# A three-helix minibinder against an SRPBCC domain protein

Let's start with a phenylalanine. It sits in a loop of our target, an SRPBCC domain-containing protein from Actinomycetes, where several side chains of a 67-residue minibinder gathered around it. Every structure here was predicted, and every shift in binding was a model's judgment of a computed interface, with nothing measured.

Target: MNDFSTSTTIDGSPAEVFAAILDTRGWWNTTIAGATTRVGDEFGFEVSGLHRTRIRVTEVSPNQRIEWLVVENEFGFTADQSEWVGDRIVFELQPTGDRTTVTLTQHGLNAEQECYDVCSNAWDFFVRDSLRQLAEHGQGMPESDTGQAAPATRARVAAEALDQQTAPDSA

Starting binder: RRRRRRRRRRIFRELMKELERIYEADGPPGAIRFLEELERLARENGEDNKPVKAAYYYFFFFLRRRR

That phenylalanine was the target's F77. The binder's third helix ran past it toward the target's F125, while the first helix faced acidic residues and the second lay against the target's A155, R156 and A159. Each candidate was made from the best design so far, the working design, and compared with it.

## Around the target's R156 and F77

The first candidate combined E36R and V52M, and by the model it was far less likely to bind. The binder's E36 had formed a salt bridge with the target's R156, while V52 had no steady target contact. Facing arginine with arginine may have been costly, but no reliable pose emerged, and neither change was tested alone.

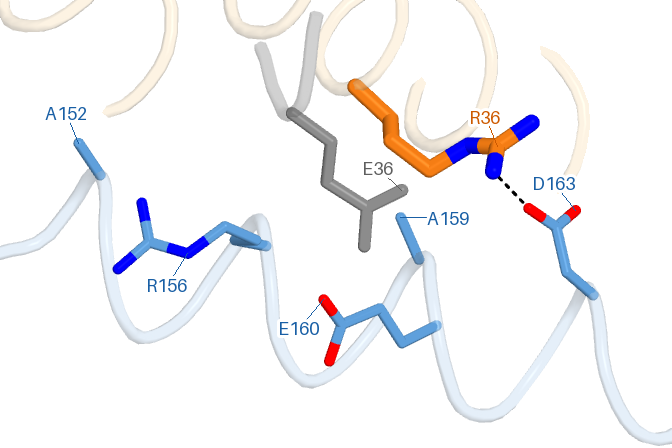
E36R near the target's A152, R156 and A159, with the old side chain gray, the new one orange and target residues blue. Here and below, any dashes link polar atoms that lie close in one sampled model; only those that persist from model to model count as bonds in the text.

Y57F, in the third helix, made the binder less likely to bind in the model. Both rings lay against the target's L50, F77 and V118, but only tyrosine reached E143 and hydrogen-bonded to it. The hydroxyl presumably helped an aromatic ring fit this partly polar spot.

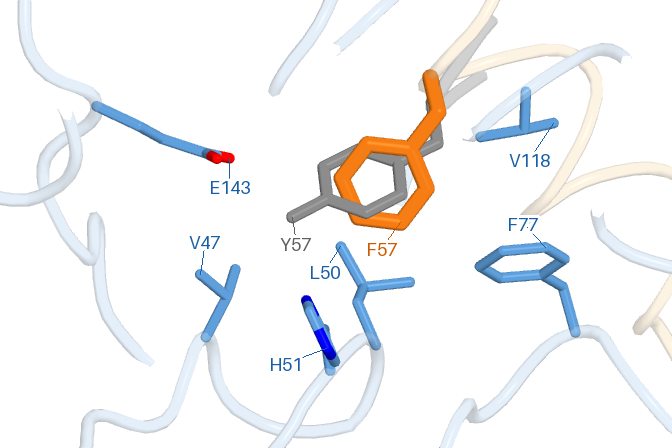
Y57F among the target's L50, F77, V118 and E143.

With A54L, the model found binding far less likely. The binder's alanine had rested directly on the target's F77, and with leucine no pose could be trusted. I would infer that there was too little room for a branched side chain.

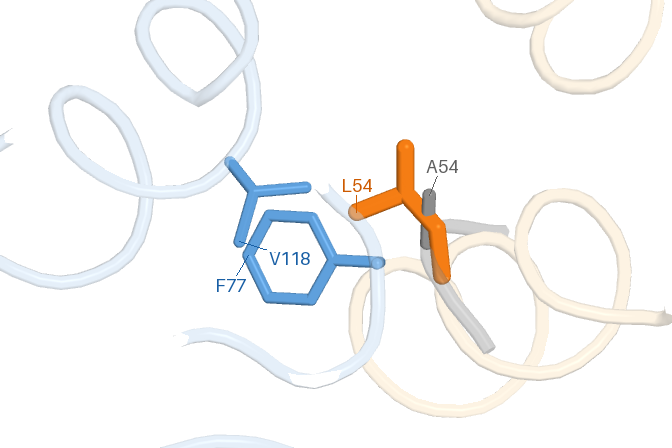
A54L beside the target's F77 and V118.

## The binder's tail and the acidic patch

Next came R67Q, at the binder's C-terminus, and this candidate was far more likely to bind, by the model. Arginine had paired with the target's D129 but also sat close to its positively charged R132. Glutamine settled against the target's L162 instead. Relief from repulsion may have outweighed the lost salt bridge. R67Q entered the working design.

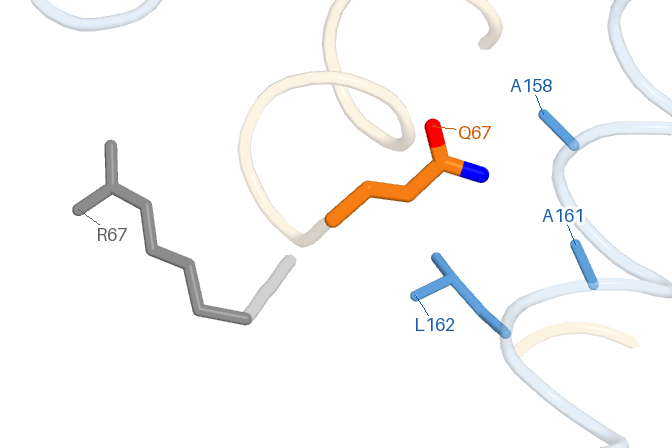
R67Q with the target's A158, A161 and L162, the old binder laid onto the new pose.

R5E and E36M together left the binder far less likely to bind, the model said. In the first helix, R5 had bridged to the target's D80, whereas glutamate faced the like charges of D80, E83 and E114. Methionine at 36 touched the target's R156 but could not form a salt bridge. Either loss of charge pairing could have contributed.

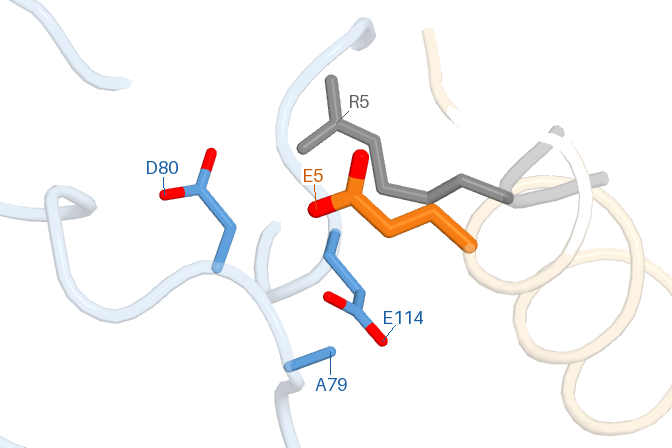
R5E near the target's A79, D80 and E114, the old binder laid onto the new pose.

## Along the third helix

F60R was, by the model, far less likely to bind. The binder's phenylalanine had nestled against the target's E143, R154, A155 and A158. Arginine gained a salt bridge to E143 but left the other three, and the binder shifted, pulling its P28 and P29 away from the target's A159 and D163. A charge pair seemed a poor trade for that broad packing.

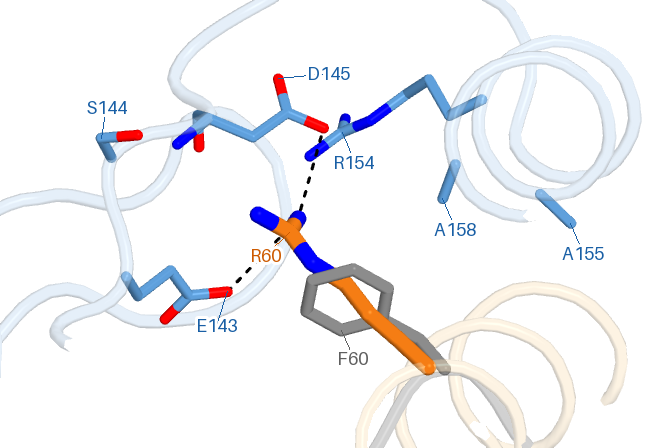
F60R among the target's E143, R154, A155 and A158.

The model judged the pair Y58F and L63Q less likely to bind. Phenylalanine at 58 preserved tyrosine's contacts with the target's D117, V118 and N121, including a backbone hydrogen bond to N121. At 63, leucine had covered the target's A158, A159 and L162, while glutamine only grazed the latter two. I suspect the polar residue on that nonpolar surface, though the pair could not prove it.

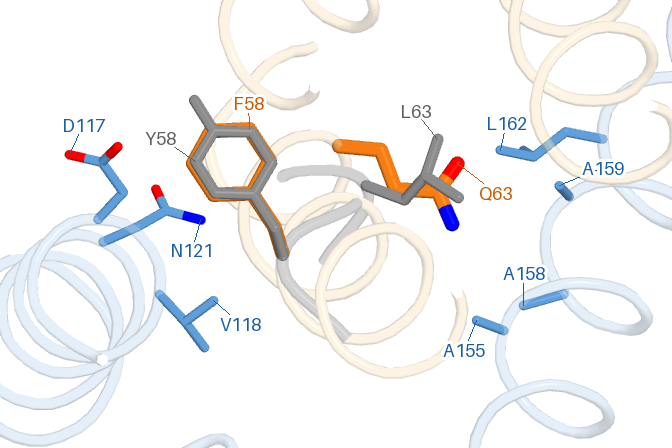
Y58F and L63Q with the target's D117, V118, N121, A158, A159 and L162.

For K53N, the model's answer was far less likely to bind. Lysine had hydrogen-bonded to the target's backbone at G49 and G76 and leaned on F77 and P151. Asparagine kept G76 and F77 and added L50, but lost G49 and P151. Perhaps it was too short to span these separate parts of the target.

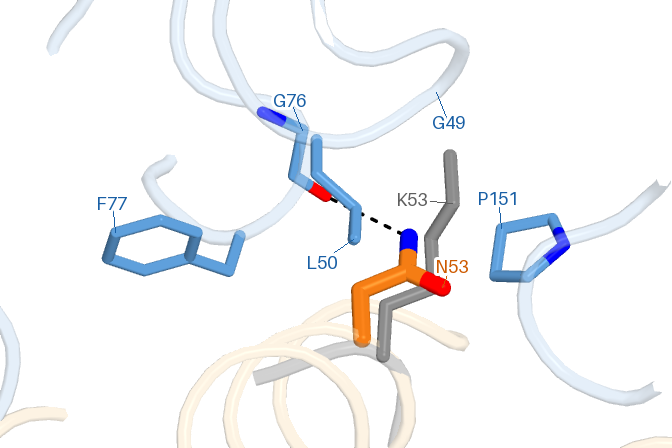
K53N among the target's G49, L50, G76, F77 and P151.

Then A54G arrived with Y57M, and the model rated the candidate more likely to bind. Glycine only brushed the target's F77, where alanine had packed, and also grazed V118. Tyrosine at 57, by then without its bond to E143, had lain on the target's L50, F77 and V118. Methionine kept L50 and turned toward P151 and R154. A flexible nonpolar chain beside a smaller neighbor may have let the helix settle better, but neither change could claim the credit alone. Both joined R67Q in the working design.

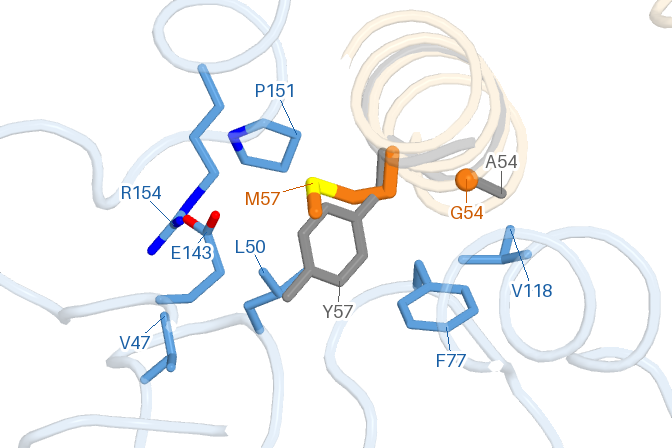
Y57M and A54G with the target's L50, F77, V118, P151 and R154.

## The target's loops and the middle of the site

A candidate carrying R9K and K50Y came out of the model far less likely to bind. The binder's R9 had held the target's E112 through both a salt bridge and a backbone hydrogen bond; lysine bonded to the backbone of A111 and Q113 instead. Tyrosine at 50 extended lysine's contacts with the target's F77 and T78 to G76 and A79. The binder also moved and lost Y58's bond to the target's N121, so the wider local contact may have come at the expense of overall fit.

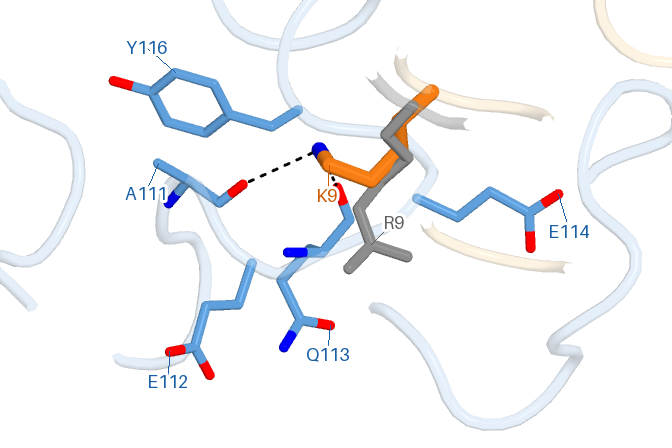
R9K beside the target's A111, E112, Q113 and E114.

Combining K53N with F60R made binding far less likely, according to the model. Asparagine again gave up the target's P151 for L50, G76 and F77, and arginine exchanged phenylalanine's packing for a salt bridge to E143. Each change had fared badly alone on the previous working design, and neither rescued the other.

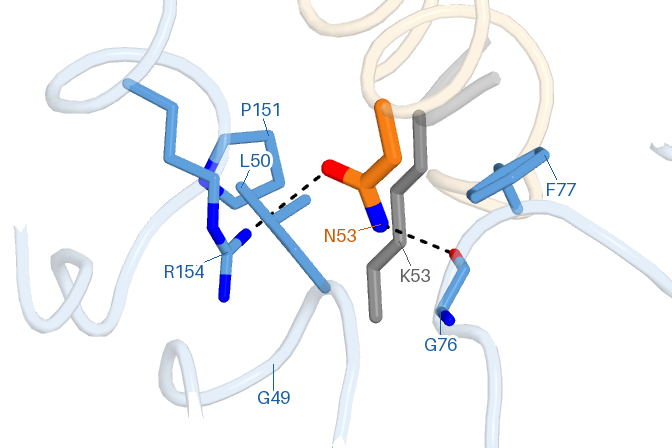
K53N with the target's G49, L50, G76, F77 and P151.

Y58Q with F61I was likewise far less likely to bind in the model. Glutamine at 58 lost the target's D117 and the backbone bond to N121. Isoleucine at 61 still reached the target's F125 and F126, but no longer N121 and A122, and the pose shifted. Removing both rings probably left this helical surface poorly covered, though their shares of the loss were unknown.

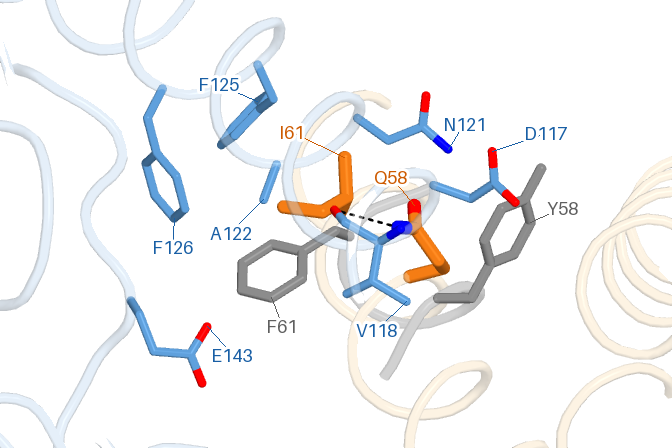
F61I and Y58Q against the target's D117, V118, N121, A122, F125 and F126.

F60R returned alone on the updated working design, and the model again called it far less likely to bind. Arginine bridged to the target's E143 but sat near the like charge of R154, and the ring's packing was gone. Once more the binder moved, losing its proline contacts with the target's A159 and D163.

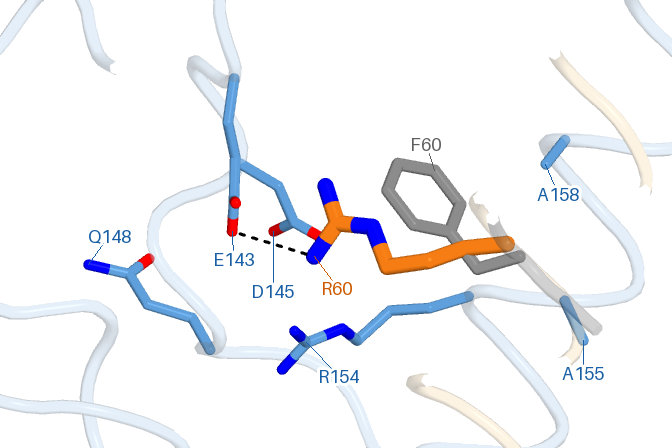
F60R near the target's E143, R154, A155 and A158.

## The start of the third helix

N49L gave a binder that was far less likely to bind, by the model, and that had no dependable pose. The binder's N49 had made no steady contact with the target, so the contacts did not explain this. It may have mattered to the binder's own fold.

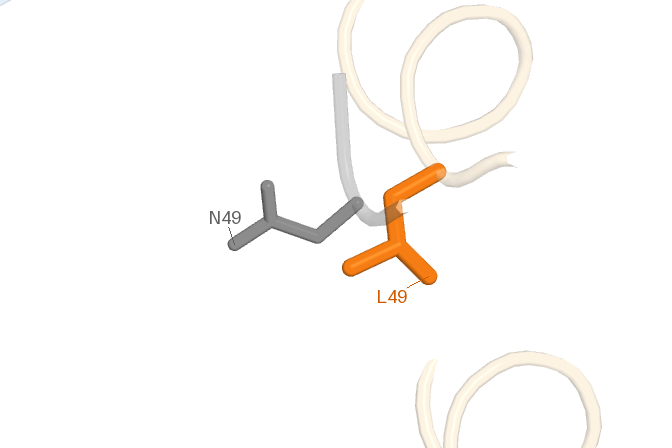
N49L, with the variant laid onto the earlier design's pose and no target residue close enough to draw.

K50Y by itself was also far less likely to bind in the model's estimation. The binder's lysine had lain along the target's F77 and T78, and with tyrosine the model could not settle on a pose. A rigid ring perhaps suited this loop less than a flexible, charged chain. This change could therefore have accounted for the earlier loss alongside R9K.

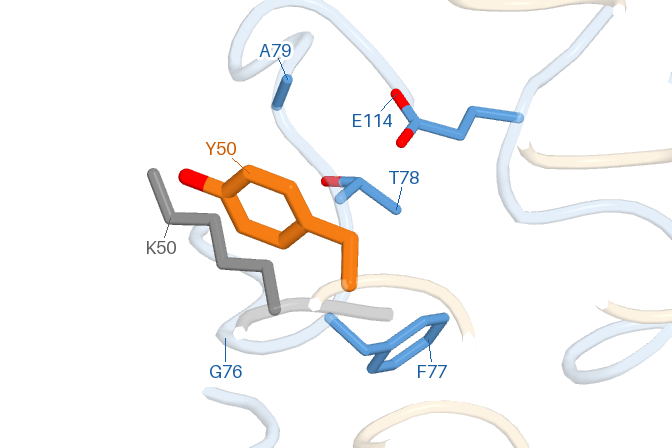
K50Y beside the target's G76, F77, T78 and A79.

## The first helix and its acidic partners

After R5K, the model found the binder about as likely to bind as before. Lysine kept arginine's salt bridge to the target's D80, added one to E83 and touched E114. Positive charge seemed to matter more here than which residue supplied it. The working design kept R5.

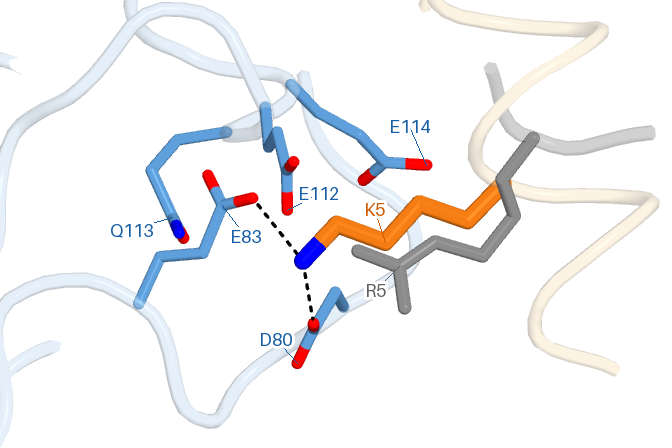
R5K with the target's D80, E83 and E114.

R13E made binding less likely, by the model. Arginine had formed a salt bridge with the target's D117 and a hydrogen bond to the backbone of A111, whereas glutamate scarcely reached D117. The binder's R9 picked up a bridge to D117 but let go of the target's E112, apparently an incomplete repair.

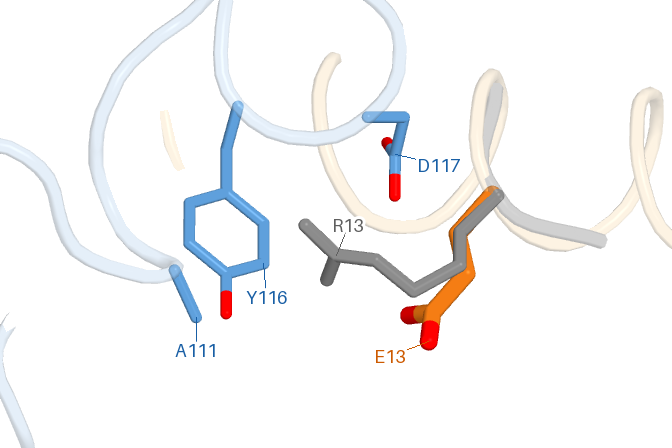
R13E near the target's A111, Y116 and D117.

## Between the target's G76 loop and its P151 helix

With K53P, the candidate was far less likely to bind, the model said. Lysine had rested on the target's P151, and proline gave no convincing pose. Proline lacks both lysine's reach and a backbone hydrogen-bond donor, so it may have disturbed the third helix as well as the contact.

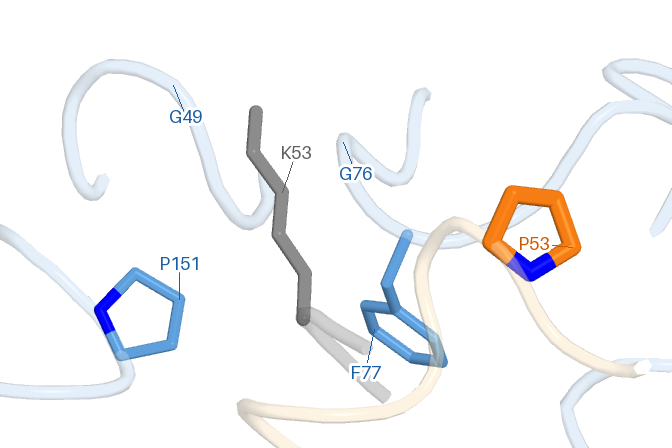
K53P near the target's G49, G76, F77 and P151, the variant laid onto the earlier design's pose.

K50Y paired with F60R was, by the model, far less likely to bind. Tyrosine spread over the target's G76 to A79, while arginine again traded the ring's packing for a bridge to E143, close to the positive R154. The binder's M57 also lost the target's P151. As before, the new contacts did not appear to repay the old.

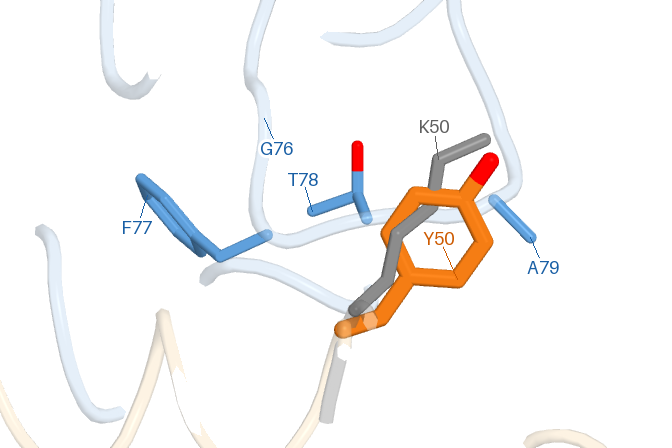
K50Y against the target's G76, F77, T78 and A79.

## What this target wants from a binder

The best design carried A54G, Y57M and R67Q. By the model it was far more likely to bind than the start, and its interface was predicted with confidence.

Final binder: RRRRRRRRRRIFRELMKELERIYEADGPPGAIRFLEELERLARENGEDNKPVKGAYMYFFFFLRRRQ

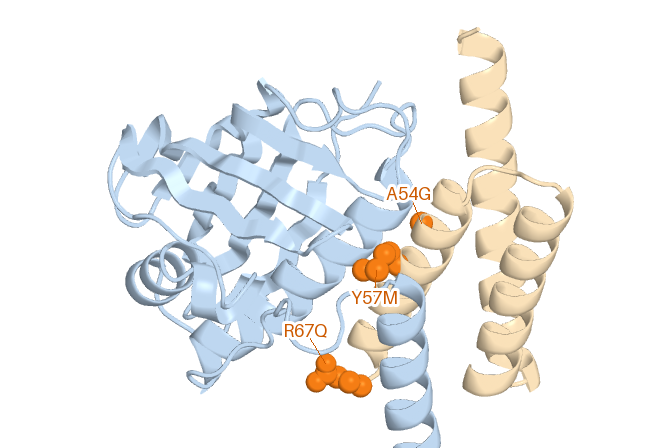
The whole final complex, with the target pale blue, the binder pale orange and side chains that differ from the start as orange spheres.

The predictions favored a largely nonpolar third helix at the center. The clearest case was the binder's F60, over the target's E143, R154, A155 and A158. Rings at 58 and 61 along the target's D117 to F126, and leucine at 63, also looked useful, though they were changed only in pairs. Near the target's F77, the model preferred a very small residue at 54, with glycine doing well alongside methionine at 57, and long, flexible lysines at 50 and 53.

Around that center, the predictions favored matching the local charge. The binder's first helix suited positive side chains: arginine or lysine at 5 for the target's D80, arginine at 13 for D117 and, less certainly, arginine at 9 for E112. Glutamate at 36 complemented the target's R156, although it was never tested alone, and neutral glutamine was preferred at the tail.

By these predictions, I would avoid arginine at 60 or 67, bulk at 54, tyrosine at 50, asparagine or proline at 53, leucine at 49, simply stripping the hydroxyl from a tyrosine at 57, and negative charge facing the target's acidic patch.